# Designing a minibinder against a HicB family antitoxin

The target is a type II toxin-antitoxin system HicB family antitoxin from Chloroflexota.

Target sequence: MDQELLNAAKALATREYQVIVEKEVGAEGEATWVAYMPDLPSCVAQGETAQAAKCALKTVSEDYIYFRLKRGVPVPEPAPRDPTRDNSWSKRADAGVINSQ

Starting binder: SAYRPVPAELIEGADWRIIRIREPRLRPLGYYESEVDGESDRGDRLRVRLQALEPEDIGERIRFLEEDPRLIELLNNRSAVTIRLLR

Here is the predicted structure of the unmutated complex.
């Protein structure tokens, strides 16, 4: 582990990324909470409550940024808020608004 | 059983290799999820949950794990909800 990169990742993770938390109900009725940052594609965490998912997302986002820094892949900045856009996954009809590499 | 932290003592310093890759499946909120099983040189097994918006991104993450299996240690120490010990 590169501690300097990890410290940089923690600092970048404190930027104001939008956080969305949604309840996901599976085919057998099982439920979990999913938290994600739309500006960081595929940055997602789960938990038994909405708060647990958000807490897990903090750690997941630091790991996400660390891996991008380590690979030399750009880390997206938080997008300026646009109140006319809904970045929620549950409101999307098959559109990949958070497609990335 | 639920994903939960694996004690660091079980995975630190071990050599891990991928032994099974499950096909990505579409989750209700519109993202893909796959599970990857790893086995250490000590015989311990882990399951890593990978999530991405596109199946191609899951393949990329699997390639990263294949190139550097020590990334399992990092994921376990920092992302408790993505790894569980297999028995």
């Amino acid at each position: 582990m590169d501690q300097e990169l990890l410290n940089a990742a923690k600092a970048l993770a404190t930027r104001e990324y939008q956080v969305i938390v949604e309840k996901e109900v599976g085919a057998e009725g099982e439920a979990t909470w999913v938290a994600y940052m739309p500006d960081l594609p595929s940055c997602v965490a789960q938990g038994e409550t909405a708060q647990a998912a958000k807490c897990a997302l903090k750690t997941v986002s630091e790991d996400y940024i660390y891996f991008r820094l380590k690979r030399g892949v750009p880390v997206p900045e938080p997008a300026p808020r646009d109140p006319t856009r809904d970045n929620s996954w549950s409101k999307r009809a098959d559109a990949g608004v958070i497609n990335s590499q | 059983s639920a994903y939960r932290p694996v004690p660091a003592e079980l995975i630190e310093g071990a050599d891990w290799r991928i032994i099974r890759i499950r096909e990505p499946r579409l989750r209700p909120l519109g993202y893909y999820e796959s599970e990857v099983d790893g086995e250490s040189d000590r015989g311990d097994r882990l399951r890593v949950r990978l999530q991405a918006l596109e199946p191609e991104d899951i393949g990329e993450r699997i390639r990263f794990l294949e190139e550097d299996p020590r990334l399992i240690e990092l994921l376990n120490n920092r992302s408790a909800v993505t790894i569980r010990l297999l028995r």

All structures and binding changes here are computed from predicted interfaces, and none is measured.

## The binder's sheet and its loops

The first mutant carries Y31A and R49Q, and it ranks far below the starting design, which remains the parent. In the parent, binder Y31 on the third strand hydrogen-bonds to target E24 and Q46 and lies against E24 and W89. Binder R49, on the fourth strand, also hydrogen-bonds to Q46. Alanine has neither ring nor hydroxyl, and glutamine has less reach than arginine. The mutant's placement is uncertain, so these lost features are only a likely explanation.

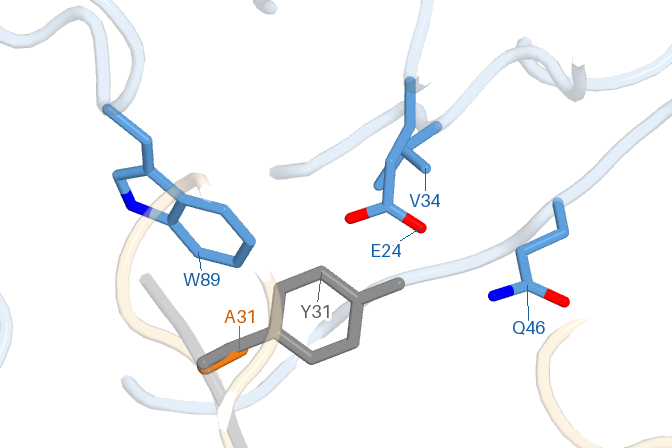
Y31A laid onto the parent's pose near target E24, V34, Q46 and W89, with the old side chain gray, the new one orange and target residues blue. These views use one predicted model apiece and draw its polar contacts as dashes; the text goes by what most predictions agree on, which may be fewer bonds.

With Y31W and F64Y, predicted affinity decreases sharply. Tryptophan keeps an aromatic ring at binder position 31, but it is bulkier and lacks the hydroxyl that can bond to target E24 and Q46. F64Y adds a hydroxyl to a ring on the binder's first helix that rests against target R71. No reliable binding arrangement emerges, and either substitution could be responsible.

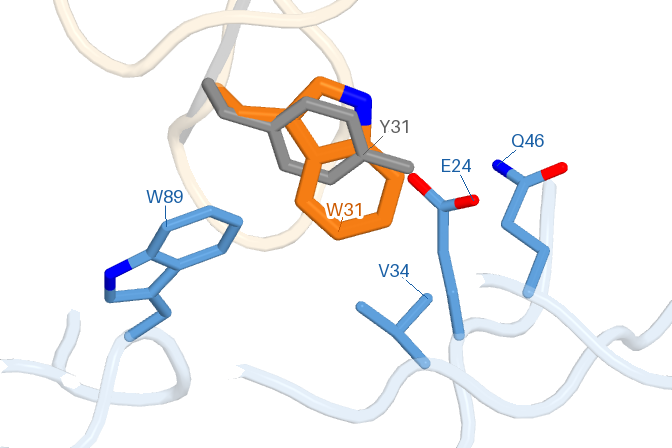
Y31W beside target E24, V34, Q46 and W89.

The mutant combining Y31L and V81T ranks lower than the parent. Leucine offers a hydrophobic surface to target W89, but its side chain cannot hydrogen-bond to E24 or Q46. Binder V81, in a loop, only grazes target Q46 and A56, which makes the tyrosine the likelier source of the loss. That is an inference, since this complex is also poorly defined.

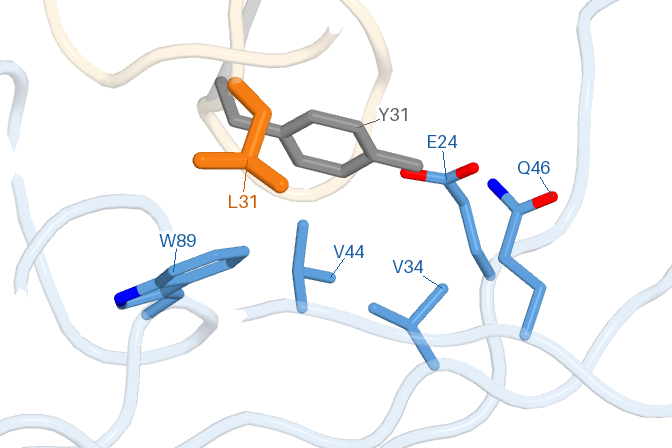
Y31L laid onto the parent's pose among target E24, V34, V44, Q46 and W89.

Next come Q51F and L53R, and predicted affinity increases. On the binder's fourth strand, Q51 touches target V44, while the new phenylalanine covers both V44 and Q46. A flat, nonpolar ring plausibly suits this stretch of target strand. In the following loop, R53 keeps leucine's backbone hydrogen bond to target S42 and its contact with W89. It also packs against S42, although its charge comes near target R92.

Nearby, binder Y31 gains contact with target V34 and V44, and binder D57 with S42, while binder L29 loses W89. The two substitutions cannot be credited separately, and both carry into the new parent.

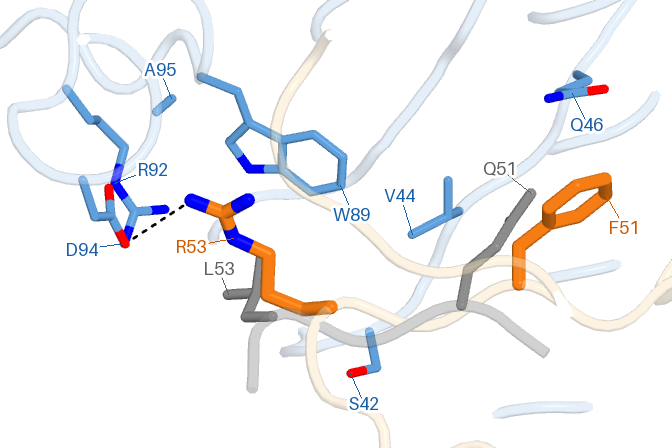
Q51F and L53R with target S42, V44, Q46, W89, R92, D94 and A95.

P28Y together with L75M drops the ranking a long way. In the parent, binder P28 sits in a loop against target E24, and binder L75 on the second helix touches target D63. Replacing proline frees the backbone and adds a large ring, which may disturb the loop around E24. Methionine is a milder change, but without a dependable model of the complex it cannot be ruled out.

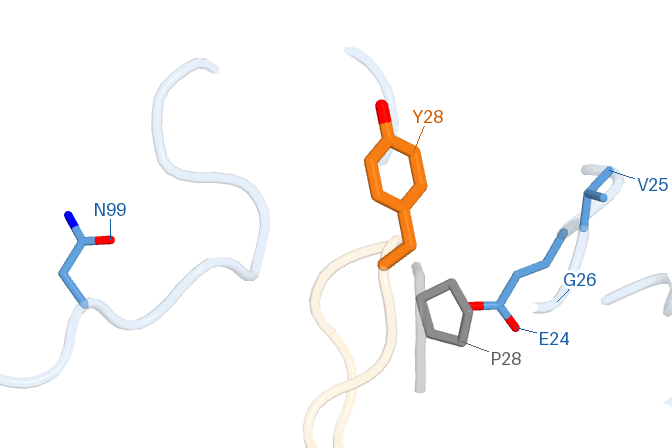
P28Y near target E24, V25, G26 and N99.

## The binder's helices and the target's helical face

The mutant with L26K and L71T ranks higher and becomes the parent. Binder position 26, on the second strand, has no consistent target contact as leucine or lysine. On the binder's second helix, the smaller threonine at 71 touches target F67 just as leucine does. The binder shifts, however: its R53 trades a backbone hydrogen bond and packing at target S42 for the same at P41. Binder D57 also comes against P41 while giving up a hydrogen bond to S42. The substituted residues' own contacts do not explain the gain.

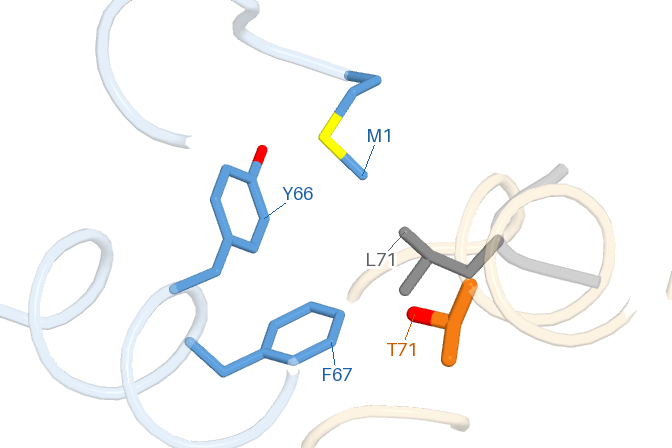
L71T beside target M1, Y66 and F67.

Predicted affinity increases again with F64D and T82P. Binder F64 lies against target F67 and R71, and the aspartate keeps the F67 contact while forming a salt bridge with R71. Binder E60 now pairs with that arginine too, so a cluster of acids on the first helix appears to suit this basic patch. Binder R78 gains packing against target D63, and binder A80 loses target A56. Loop position 82 makes no lasting target contact before or after, though proline could help by stiffening the loop. Both substitutions are kept.

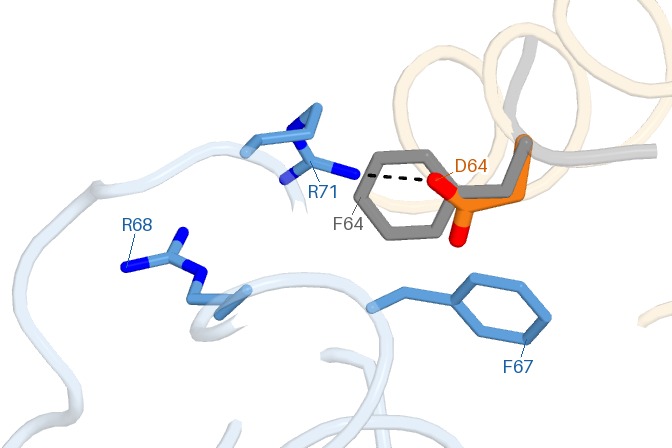
F64D with target F67, R68 and R71.

L65I and I72F give a mutant that ranks lower. These positions lie on the binder's first and second helices, and neither holds a contact with the target in either design. Even so, the binder moves. Its R53 and D57 lose their backbone hydrogen bonds to target P41 and S42, and its E60 loses the salt bridge with target R71. Altered side-chain shapes may change how the helices pack within the binder, with indirect costs at the interface.

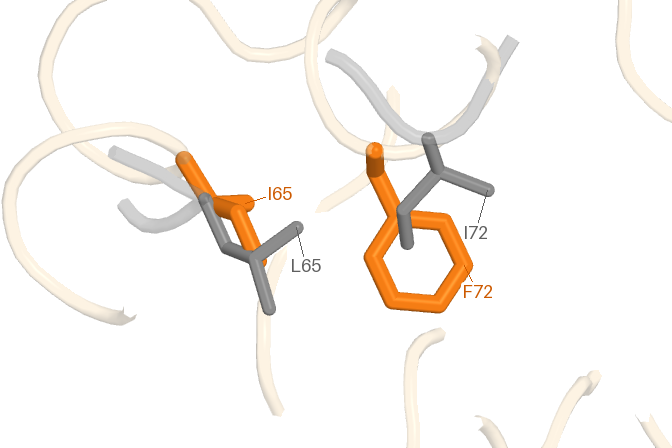
L65I and I72F, with the parent laid onto the mutant's pose and no target residue close enough to draw.

For D64R with A80G, the decrease in predicted affinity is large. Binder position 64 loses its contact with target F67, and its salt bridge with target R71 gives way to neighboring positive charges. Glycine at 80 removes the methyl group that rests on target T59 and V60, leaving only glancing contact. Binder R53 also slips from target P41 back to S42. Charge repulsion fits the earlier result with aspartate, but the looser loop may contribute as well.

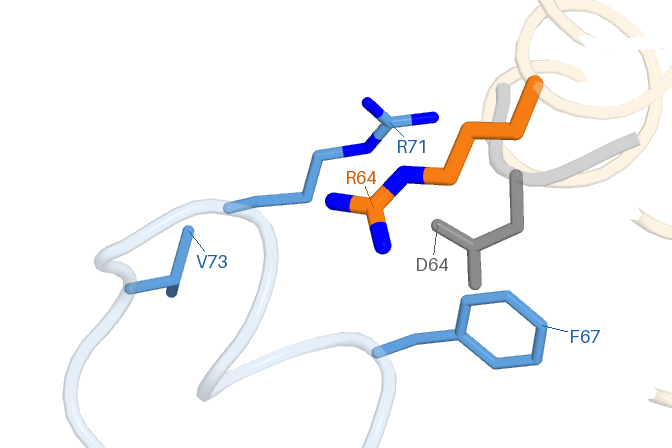
D64R near target F67, R71 and V73.

G38F paired with T71E ranks far lower. Binder position 38, on the third strand, stays clear of the target with either residue. At binder position 71, glutamate loses the contact with target F67 that both leucine and threonine make, suggesting that this ring favors an uncharged neighbor there. The binder is repositioned, and its P28 and L29 let go of target E24. Binder R49 gains a salt bridge with E24, but binder E33 brings a negative charge close to the same residue.

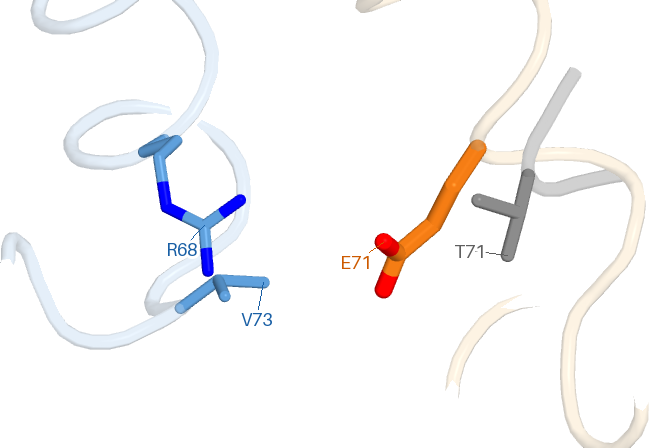
T71E, with the parent laid onto the mutant's pose and target R68 and V73 drawn.

## Strands and loops around the interface

R27E and L75Y together lower predicted affinity steeply. In the parent, R27 on the binder's second strand lies along target E24 and forms a salt bridge with it. Glutamate would put acid against acid. Binder L75 only brushes target D63 and F67, and tyrosine might crowd that space. The prediction settles on no clear placement, so both explanations are tentative.

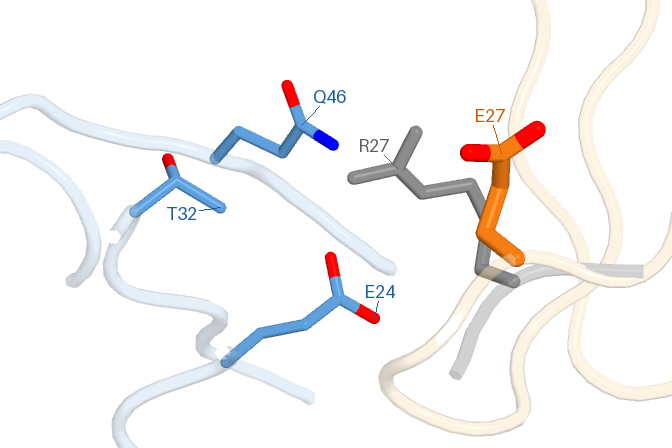
R27E laid onto the parent's pose near target E24, T32 and Q46.

A mutant bearing G38L and E54D ranks above the parent and replaces it. Neither binder position, 38 in the strand or 54 in a loop, maintains contact with the target before or after. The new contact is elsewhere, between binder L74 and target Y66. Leucine generally suits a strand better than glycine, but the mutant with phenylalanine at 38 ranks poorly, and neither is tested alone. The reason for the gain remains unclear.

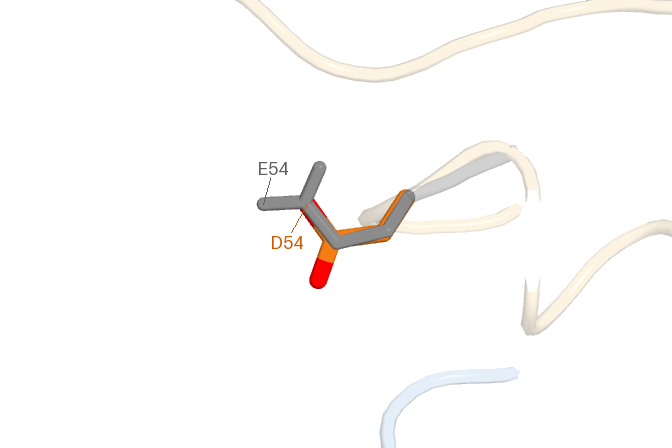
E54D, with no target residue close enough to draw.

With V81R and P82L, the ranking falls far below the parent's. These binder loop positions have no persistent target contacts in either design, and the losses appear elsewhere. Binder Y3 loses its hydrogen bond to the backbone of target Q46, and binder D57 loses its hold on target P41 and S42. Adding a long charged side chain and removing proline's constraint may reshape the loop, though the contacts give no direct explanation.

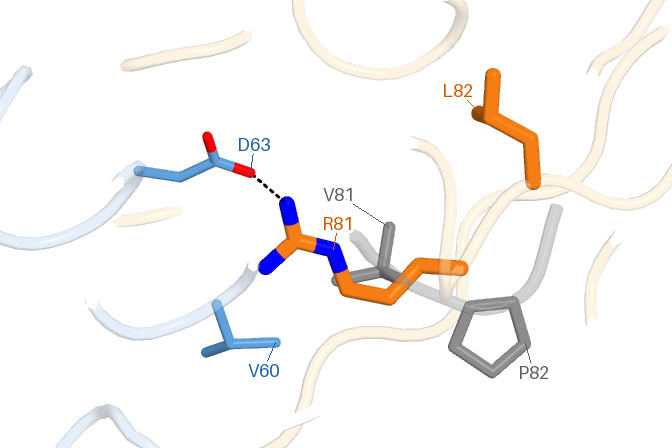
V81R and P82L near target V60 and D63.

## Polar and nonpolar contacts on the helices and sheet

Predicted affinity decreases greatly with E67R and R78M. In the parent, E67 on the binder's first helix forms a salt bridge with target R71, which arginine would be expected to repel. Binder R78, on the second helix, lies against target L6, T59 and D63 and forms salt bridges with E62 and D63, despite target K10 nearby. Methionine could keep some of that packing but cannot pair with the acids. The resulting complex is too uncertain to show which change matters more.

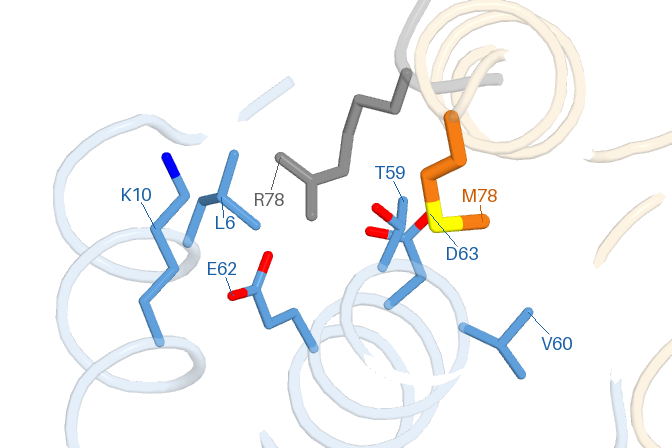
R78M laid onto the parent's pose among target L6, K10, T59, V60, E62 and D63.

The combination of Y31R and R78I ranks much lower. Binder Y31 now packs against target E24, V34, V44 and W89 while hydrogen-bonding to E24 and Q46. Arginine could pair with E24 but probably fits the nonpolar surface less well than the ring. Isoleucine at binder position 78, like methionine, has no charge to offer target E62 and D63. The mutant has no trustworthy docked structure, and the two effects cannot be separated.

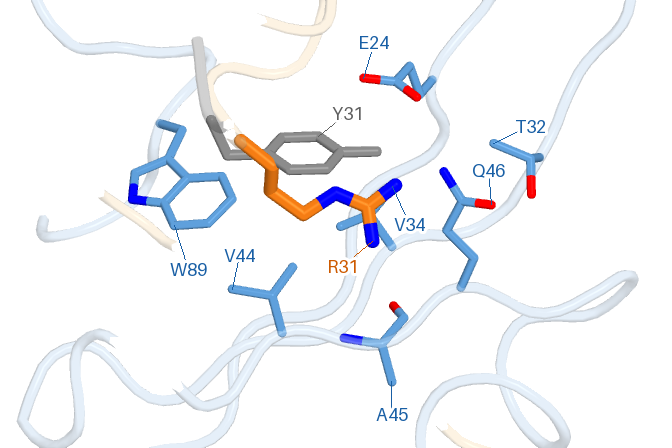
Y31R laid onto the parent's pose among target E24, T32, V34, V44, A45, Q46 and W89.

L29E with D57S brings a large decrease in predicted affinity. Binder L29, in a loop, makes a backbone hydrogen bond to target E24 and nestles against E24, V34 and S90. Glutamate would bring a charge to the nonpolar V34 and a second acid next to E24. On the binder's first helix, D57 touches target P41 and has a backbone hydrogen bond with S42, an arrangement the shorter serine may not preserve. Where this mutant would sit is unresolved.

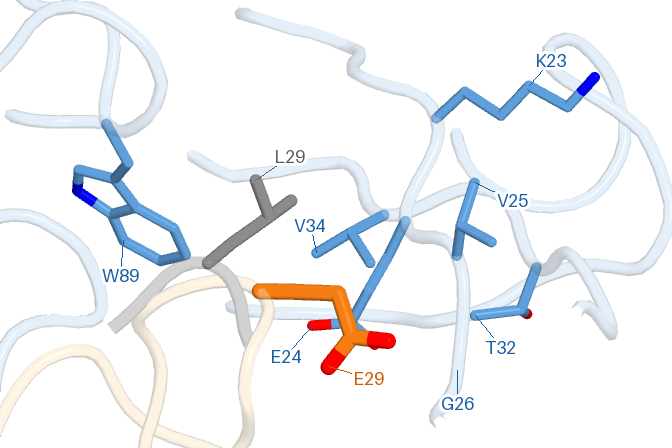
L29E laid onto the parent's pose near target K23, E24, V25, G26, T32, V34 and W89.

## What the target wants from a binder

The best design overall is the G38L and E54D mutant, which also inherits L26K, Q51F, L53R, F64D, L71T and T82P. It ranks far above the starting design, and its interface is predicted with confidence.

Final binder: SAYRPVPAELIEGADWRIIRIREPRKRPLGYYESEVDLESDRGDRLRVRLFARDPEDIGERIRDLEEDPRTIELLNNRSAVPIRLLR

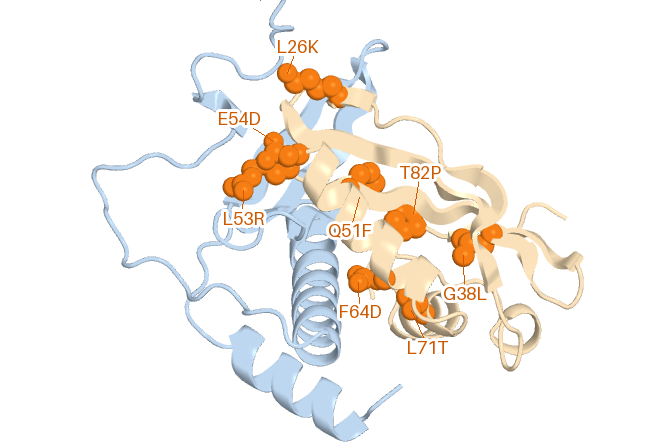
The whole final complex, with the target pale blue, the binder pale orange and side chains that differ from the start as orange spheres.

Because every mutant changes two positions, the preferences of single residues are inferred. Against the target's sheet, the predictions favor tyrosine at binder position 31, combining a ring for target V34, V44 and W89 with hydrogen bonds to E24 and Q46. Around target E24 they favor the binder's positive R27, rigid P28 and hydrophobic L29. Binder F51 supplies an aromatic surface over target V44 and Q46, while binder R53, D57 and R61 hold the target's P41–S42 loop.

On the helical face, the predictions favor complementary charges. Binder E60, D64 and E67 meet target R71, binder D68 meets target K70, and binder R78 reaches target E62 and D63. Uncharged binder residues complete this surface, with T71 against target F67, L74 against target M1 and Y66, and L75 against target D63.

The predictions argue against replacing binder Y31 or R78, placing acids at binder positions 27, 29 or 71, and placing positive charges opposite target R71. Binder positions without target contacts, including 65, 72, 81 and 82, also call for care, since substitutions there accompany lost contacts elsewhere in the interface.